Fitting a nanobody to a FeoA-like protein

The surface this nanobody covers is a stretch of beta strands flanked by helices, with exposed backbone, a hydrophobic patch and a polar rim. It belongs to a ferrous iron transporter FeoA-like domain-containing protein from Bacillota.

Target sequence: MSLSEIQIGQEATVRKIDLNLQTMHRLRALGMLEGTKVKVIQKKKNGTLVINLRGTRFALGKQISQNIEVSV

Starting nanobody: DVQLVESGGGLVQAGGSLRVSCAASGRTDDIEVNGWFRQAPGKEREFVAAIVWYDDRTYYADSVKGRFTISRDSAKNTVYLQMNSLKPEDTAVYYCAADEIYIRTRYARPSGYSYWGQGTQVTVSS

Here is the predicted structure of the unmutated complex.
């Protein structure tokens, strides 16, 4: 399932980042790796997803969040 | 991709005001953060201000806080920097930046932004 499908307040585990190489490397350098846990804090109607990753808040557009595979 | 074009730079006397604009085009729906940076001759590009799209939160460098205001008009896909009480040390090329990812710990770093404009010159004369 994609990160964009996770409910507010749920934690998910990153399985695959299916994005262009530059974006994938950037997310990995920020600590988003396979096995990394992320928690969804907010979801906006326009598709923006606010997450907590290793204590840091990120905001991701739908183009990014739809292409991150996760498990719950 | 996102393209950014700055405008509104020019020559202004110390104590004066100027508003620079950054028009975004392309995949503008993906933008989550905008920033302004500046670079004086012989210096590193430095952070000026940022605005976060999901909650309109703003950040400012200490050197401009209270004098500069960042804002946005989402209908026009445009970000503004209102610069008041200008000083000669504000003289620089001002760069608009944007990114698809807002990262709370990186908004003040050039590495936090993937898209950049060509810059607009602001010159403050004494």
């Amino acid at each position: 399932m994609s990160l964009s499908e996770i409910q507010i307040g749920q934690e998910a585990t990153v399985r695959k980042i299916d994005l262009n190489l530059q974006t994938m490397h950037r997310l990995r350098a920020l600590g988003m790796l396979e096995g990394t846990k992320v928690k969804v804090i907010q979801k906006k109607k326009n598709g923006t997803l606010v997450i907590n990753l290793r204590g840091t808040r990120f905001a991701l557009g739908k183009q990014i969040s739809q292409n991150i595979e996760v498990s719950v | 991709d996102v393209q950014l074009v700055e405008s509104g730079g020019g020559l202004v006397q110390a104590g004066g005001s100027l508003r620079v604009s950054c028009a975004a085009s392309g995949r503008t729906d993906d933008i989550e953060v905008n920033g302004w940076f500046r670079q004086a001759p012989g210096k590193e590009r430095e952070f000026v201000a940022a605005i976060v799209w999901y909650d309109d939160r703003t950040y400012y460098a200490d050197s401009v806080k209270g004098r500069f205001t960042i804002s946005r008009d989402s209908a026009k896909n445009t970000v503004y920097l209102q610069m008041n009480s200008l000083k000669p040390e504000d003289t620089a090329v001002y760069y608009c930046a944007a990114d698809e990812i807002y990262i709370r710990t990186r908004y003040a770093r050039p590495s936090g932004y993937s898209y950049w404009g060509q810059g607009t010159q602001v010159t403050v004369s004494s």

Every structure and binding effect here, however plausible, is computed rather than measured. Each mutant is built on the current lead, the best design so far, and compared with it. Numbering runs sequentially along each chain and follows no antibody scheme.

1. Q: The binder's Arg57, in CDR2, has no steady target contact, while Asp99 in CDR3 forms a salt bridge with target Arg26. In which direction does R57L with D99P push binding?

A: Downward, by prediction, so the starting design remains the current lead. The mutant cannot be placed reliably on the target. Proline removes the bridging charge and constrains the backbone, a plausible cause, though R57L may contribute.

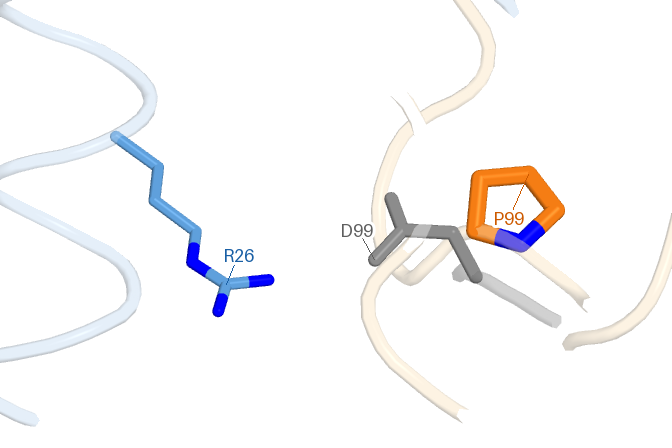
D99P beside target Arg26, with the old side chain gray, the new one orange and the target blue. In every panel, a dashed line is a polar contact in that particular model; the description keeps to bonds found in a majority of the models.

2. Q: In CDR3, Arg104 lies against target Arg57 and pairs with its backbone, Thr105 grazes target Thr56, and Ser114 hydrogen-bonds to target Arg26. Would R104G, T105S and S114Q be expected to raise or lower binding?

A: Raise it, most likely, and all three carry forward. Gly104 keeps the backbone bond, Ser105 still grazes Thr56, and Gln114 only brushes target Gln22 and Arg26. Separating two arginines may ease repulsion, but no mutation can be credited alone.

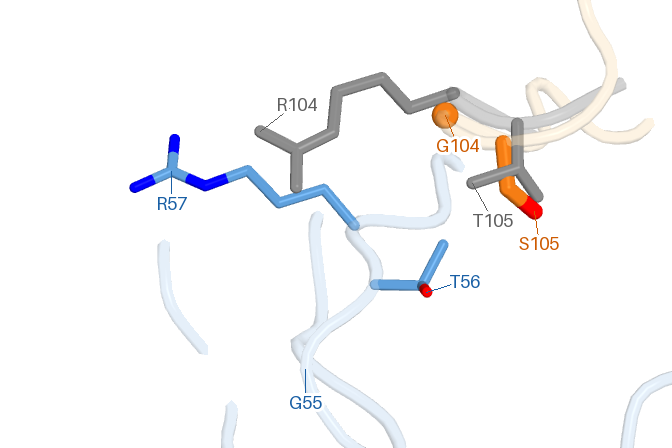
R104G and T105S near target Gly55, Thr56 and Arg57.

3. Q: Glu32 in CDR1 hydrogen-bonds to target Thr48 and touches Ala59, while CDR3's Ile101 nestles among target Leu27, Leu60 and Ile64. Does the E32S, I101M mutant outperform the current lead?

A: No, it is predicted to underperform badly, and no trustworthy pose emerges. Serine may be too small to cover the strands, or flexible methionine may fit the hydrophobic patch less well than branched isoleucine.

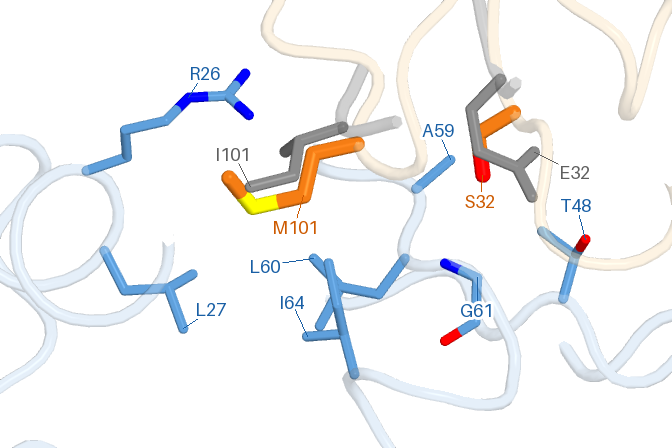
I101M and E32S with target Leu27, Thr48, Ala59, Leu60 and Ile64.

4. Q: The binder's Glu32 still meets target Thr48 and Ala59, and CDR3's Ile103 rests on target Leu30 and Phe58. E32V with I103A: keep or toss?

A: Keep; predicted binding improves, making this the current lead. Val32 contacts target Thr48, Ala59 and Leu60, and Ala103 retains isoleucine's partners. New hydrogen bonds link binder Arg27 and Asp30 to target Gln63, and the backbone of binder Glu100 to target Gly61, while those from binder Gly104 and Gly112 disappear. The smaller side chains may together let the loops settle differently.

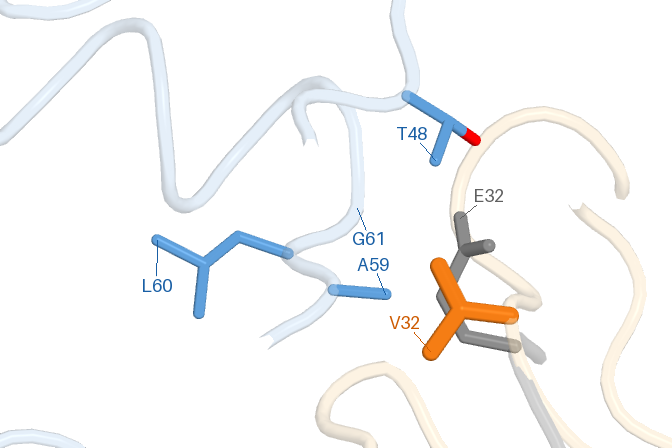
E32V against target Thr48, Ala59, Leu60 and Gly61.

5. Q: Arg27 in CDR1 hydrogen-bonds to target Gln63. Does R27L make this binder stickier?

A: No, less sticky in the model, so arginine stays. Leucine only skims Gln63, and its side chain cannot hydrogen-bond. With just one mutation involved, losing that polar link is the likely cost.

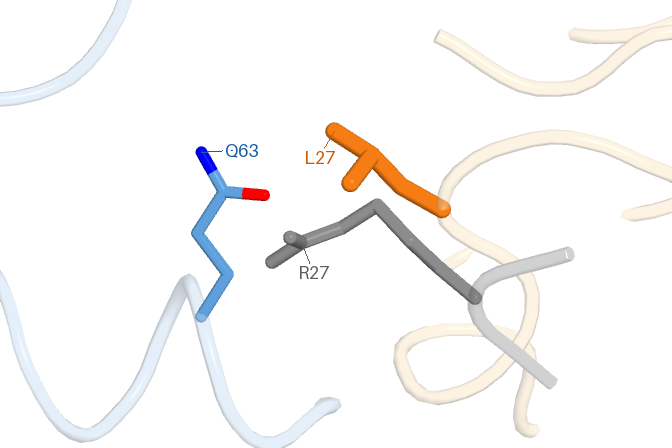
R27L next to target Gln63.

6. Q: CDR1's Asp30 bonds to the backbone of target Gln63. In CDR3, Tyr102 leans on target Ala59 and pairs with its backbone, and Ala103 touches target Leu30 and Phe58. What do D30N, Y102F and A103L do to the interaction?

A: They are predicted to loosen it and are dropped. Asn30 bonds to the target backbone at Lys62 and Gln63, and Phe102 keeps only the backbone pairing. Leu103 loses target Leu30, and binder Val32 slips off target Ala59 and Leu60. The bulkier leucine may shift the loops, though it is not tested alone.

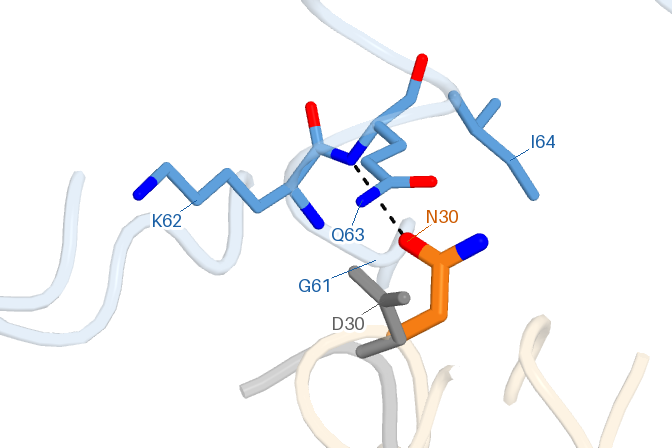
D30N beside target Gly61, Lys62, Gln63 and Ile64.

7. Q: Target Arg26 forms a salt bridge with the binder's Asp99, but also sits near the like charge of CDR3's Arg106. In which direction does D99E with R106F push binding?

A: Downward, the prediction says, and the current lead stands. Glu99 keeps the bridge and Phe106 meets target Leu30, both seemingly favorable. However, binder Val32 loses target Leu60 and binder Ile101 loses Arg26, which may outweigh the relief from repulsion.

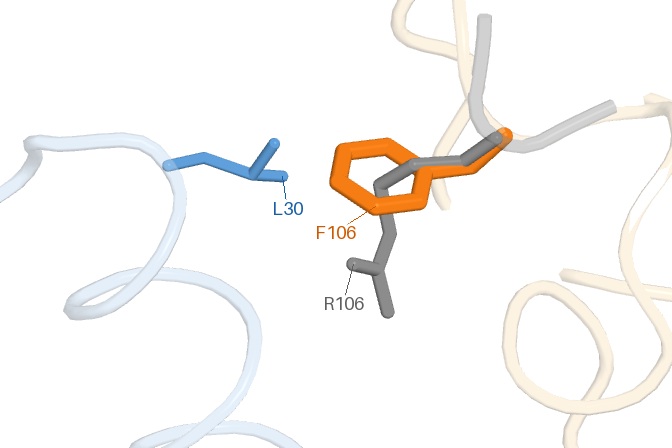
R106F near target Leu30.

8. Q: The binder's Asp30 holds the backbone of target Gln63, and its Ile101 contacts target Arg26, Leu27, Leu60 and Ile64. Would D30G and I101V be expected to raise or lower binding?

A: Lower it, most likely, so neither is kept. Gly30 merely brushes target Gly61 and Lys62, while Val101 reaches only Leu27 and Leu60. The missing hydrogen bond and a less well filled patch could each contribute.

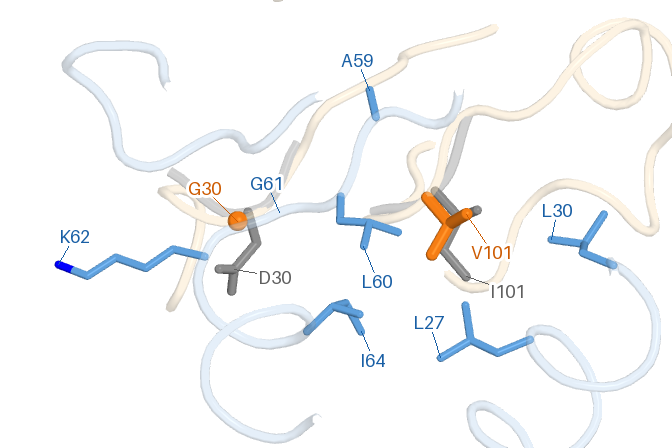
I101V and D30G with target Leu27, Leu60, Gly61, Lys62 and Ile64.

9. Q: Binder Arg27 bonds to target Gln63, binder Val32 covers target Thr48, Ala59 and Leu60, and CDR3's Glu100 pairs backbones with target Gly61. Does the R27K, V32Y, E100D mutant outperform the current lead?

A: No, its computed binding is far worse, and its placement is too uncertain to read contacts from. Two mutations preserve charge, so suspicion falls on a large tyrosine crowding valine's site, but that is only an inference.

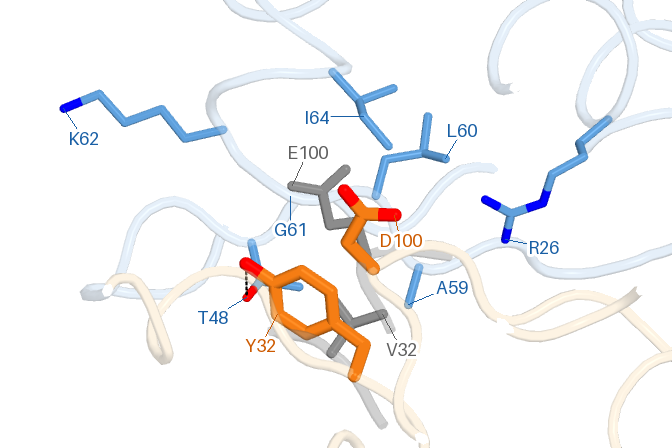
V32Y and E100D among target Thr48, Ala59, Leu60 and Gly61.

10. Q: CDR2's Tyr54 lies across target Lys44, Val50 and Ala59, with a backbone hydrogen bond to Lys44. Binder Val32 and Glu100 still meet the target around Ala59 and Gly61. V32K, Y54I and E100L: keep or toss?

A: Toss; modelled binding worsens. Lys32 hydrogen-bonds to target Thr48 but leaves Leu60. Ile54 keeps the backbone bond without resting against Lys44, Leu100 loses the Gly61 pairing, and binder Asp30 releases target Gln63. These scattered losses probably outweigh the gain.

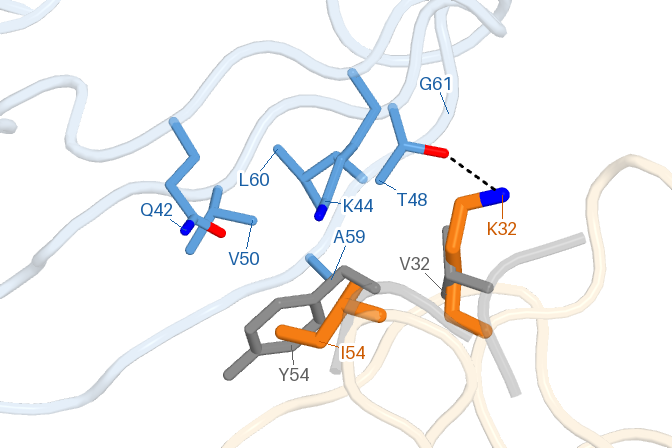
Y54I and V32K with target Lys44, Thr48, Val50 and Ala59.

11. Q: The binder's Asp30 and Tyr102 bond to the target backbone at Gln63 and Ala59, respectively. Do D30G and Y102F make this binder stickier?

A: No, it is expected to be less sticky, and both are discarded. Phe102 preserves tyrosine's contacts, whereas Gly30 loses its hydrogen bond and binder Ile101 parts from target Arg26. That points toward D30G without clearing Y102F.

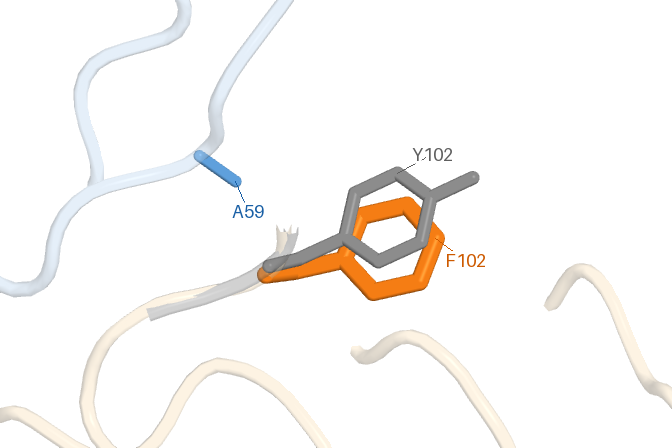
Y102F beside target Ala59.

12. Q: Binder Arg27 reaches target Gln63, and binder Tyr102 both rests on target Ala59 and pairs with its backbone. What do R27H and Y102R do to the interaction?

A: They loosen it greatly in the prediction, leaving the current lead in place. His27 makes no lasting target contact, perhaps because it is too short. Arg102 keeps only the backbone bond, and its positive charge may be unwelcome on a surface already bearing arginines and lysines.

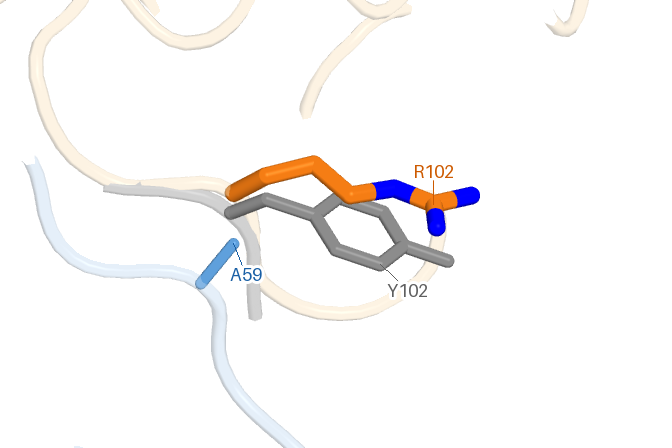
Y102R beside target Ala59.

13. Q: Gly104 in CDR3 has no steady target contact in the current lead. In which direction does G104P push binding?

A: Sharply upward, by prediction, and this mutant becomes the current lead. Pro104 sits against target Thr56 and Phe58. Its ring likely adds nonpolar contact while stiffening a flexible stretch of loop. Binder Gly112 also regains its bond to target Arg26, and binder Arg106 moves clear of that charge, but both shifts occur in losing mutants too.

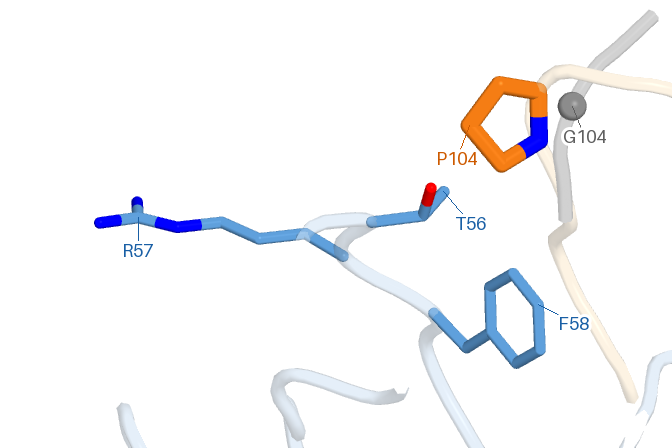
G104P with target Thr56, Arg57 and Phe58.

14. Q: Binder Asp30 bonds to the backbone of target Gln63, and binder Asp99 pairs with target Arg26. Would D30G and D99E be expected to raise or lower binding?

A: Lower it, most likely, so both aspartates stay. Glu99 retains the salt bridge, and binder Asp29 gains one with target Lys62. Apparently that does not repay the lost bond at position 30 and the lost contact between binder Ile101 and Arg26.

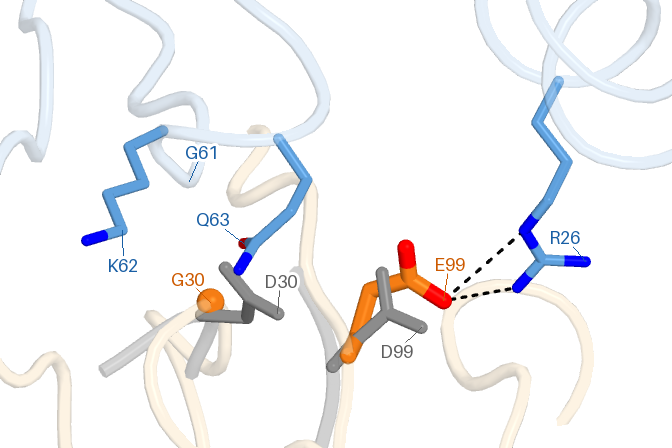
D30G and D99E with target Arg26, Gly61, Lys62 and Gln63.

15. Q: Binder Val32 now touches target Thr48 and Ala59, and binder Tyr54 spans target Lys44, Val50 and Ala59. Does the V32I, Y54V mutant outperform the current lead?

A: No, it is predicted to underperform by a wide margin. Ile32 adds contact with target Leu60, but Val54 keeps only Val50 and the backbone bond to Lys44. Losing the broad aromatic ring seems the likelier cause, although the mutations are not separated.

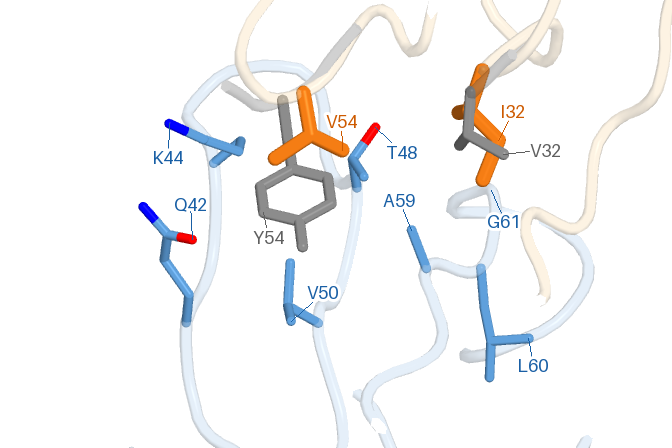
Y54V and V32I over target Lys44, Thr48, Val50, Ala59 and Leu60.

16. Q: Binder Tyr54 still covers target Lys44, Val50 and Ala59. Y54Q by itself: keep or toss?

A: Toss; computed binding worsens. Gln54 touches only Val50 and loses the backbone bond to Lys44. A flexible polar side chain probably cannot cover these strands as a flat ring does.

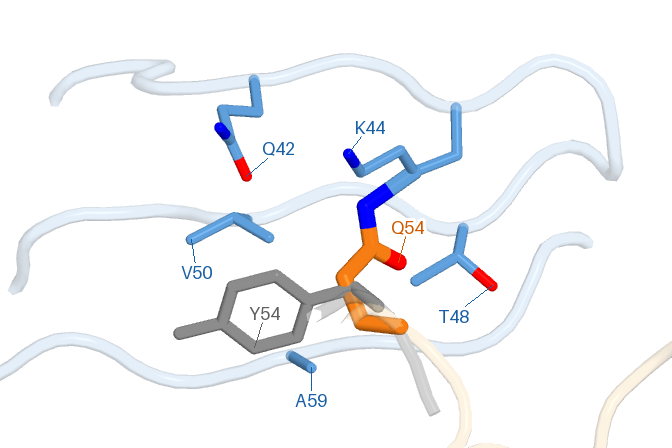
Y54Q near target Lys44, Val50 and Ala59.

The best design overall is mutant 13, which has a confidently modelled interface and is predicted to bind far better than the start. It carries E32V, I103A, R104P (by way of glycine), T105S and S114Q.

Final sequence: DVQLVESGGGLVQAGGSLRVSCAASGRTDDIVVNGWFRQAPGKEREFVAAIVWYDDRTYYADSVKGRFTISRDSAKNTVYLQMNSLKPEDTAVYYCAADEIYAPSRYARPSGYQYWGQGTQVTVSS

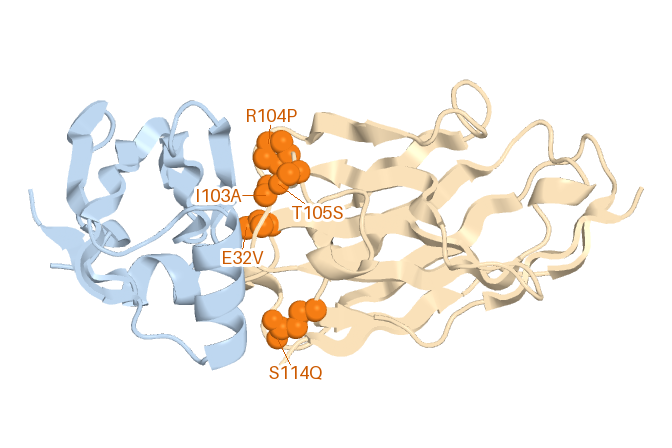
The whole final complex, target pale blue and binder pale orange, with side chains that differ from the start as orange spheres.

So what does this target want? The predictions favor a CDR3 that runs along its exposed backbone, with binder positions 100 and 102 hydrogen-bonded to target Gly61 and Ala59. Around that pairing they favor well-sized nonpolar side chains: isoleucine at 101 among target Leu27, Leu60 and Ile64, alanine at 103 by target Leu30, and proline at 104 against target Thr56 and Phe58. From the other loops, they favor compact valine at 32 and aromatic tyrosine at 54 over the strands.

At the rim, the favored partners are polar: binder Arg27 and Asp30 for target Gln63, and binder Asp99 for target Arg26. The evidence is cleanest for the binder's Pro104, Tyr54 and Arg27, whose positions are each tested alone; the other preferences rest on combined mutations.

The predictions argue against replacing the ring at 54 or the long hydrogen-bond donor at 27 and, more tentatively, against glycine at 30, a bulky residue at 32, proline at 99 and positive charge at 102. They also caution against trusting a new hydrogen bond or salt bridge when it comes at the expense of contacts already in place.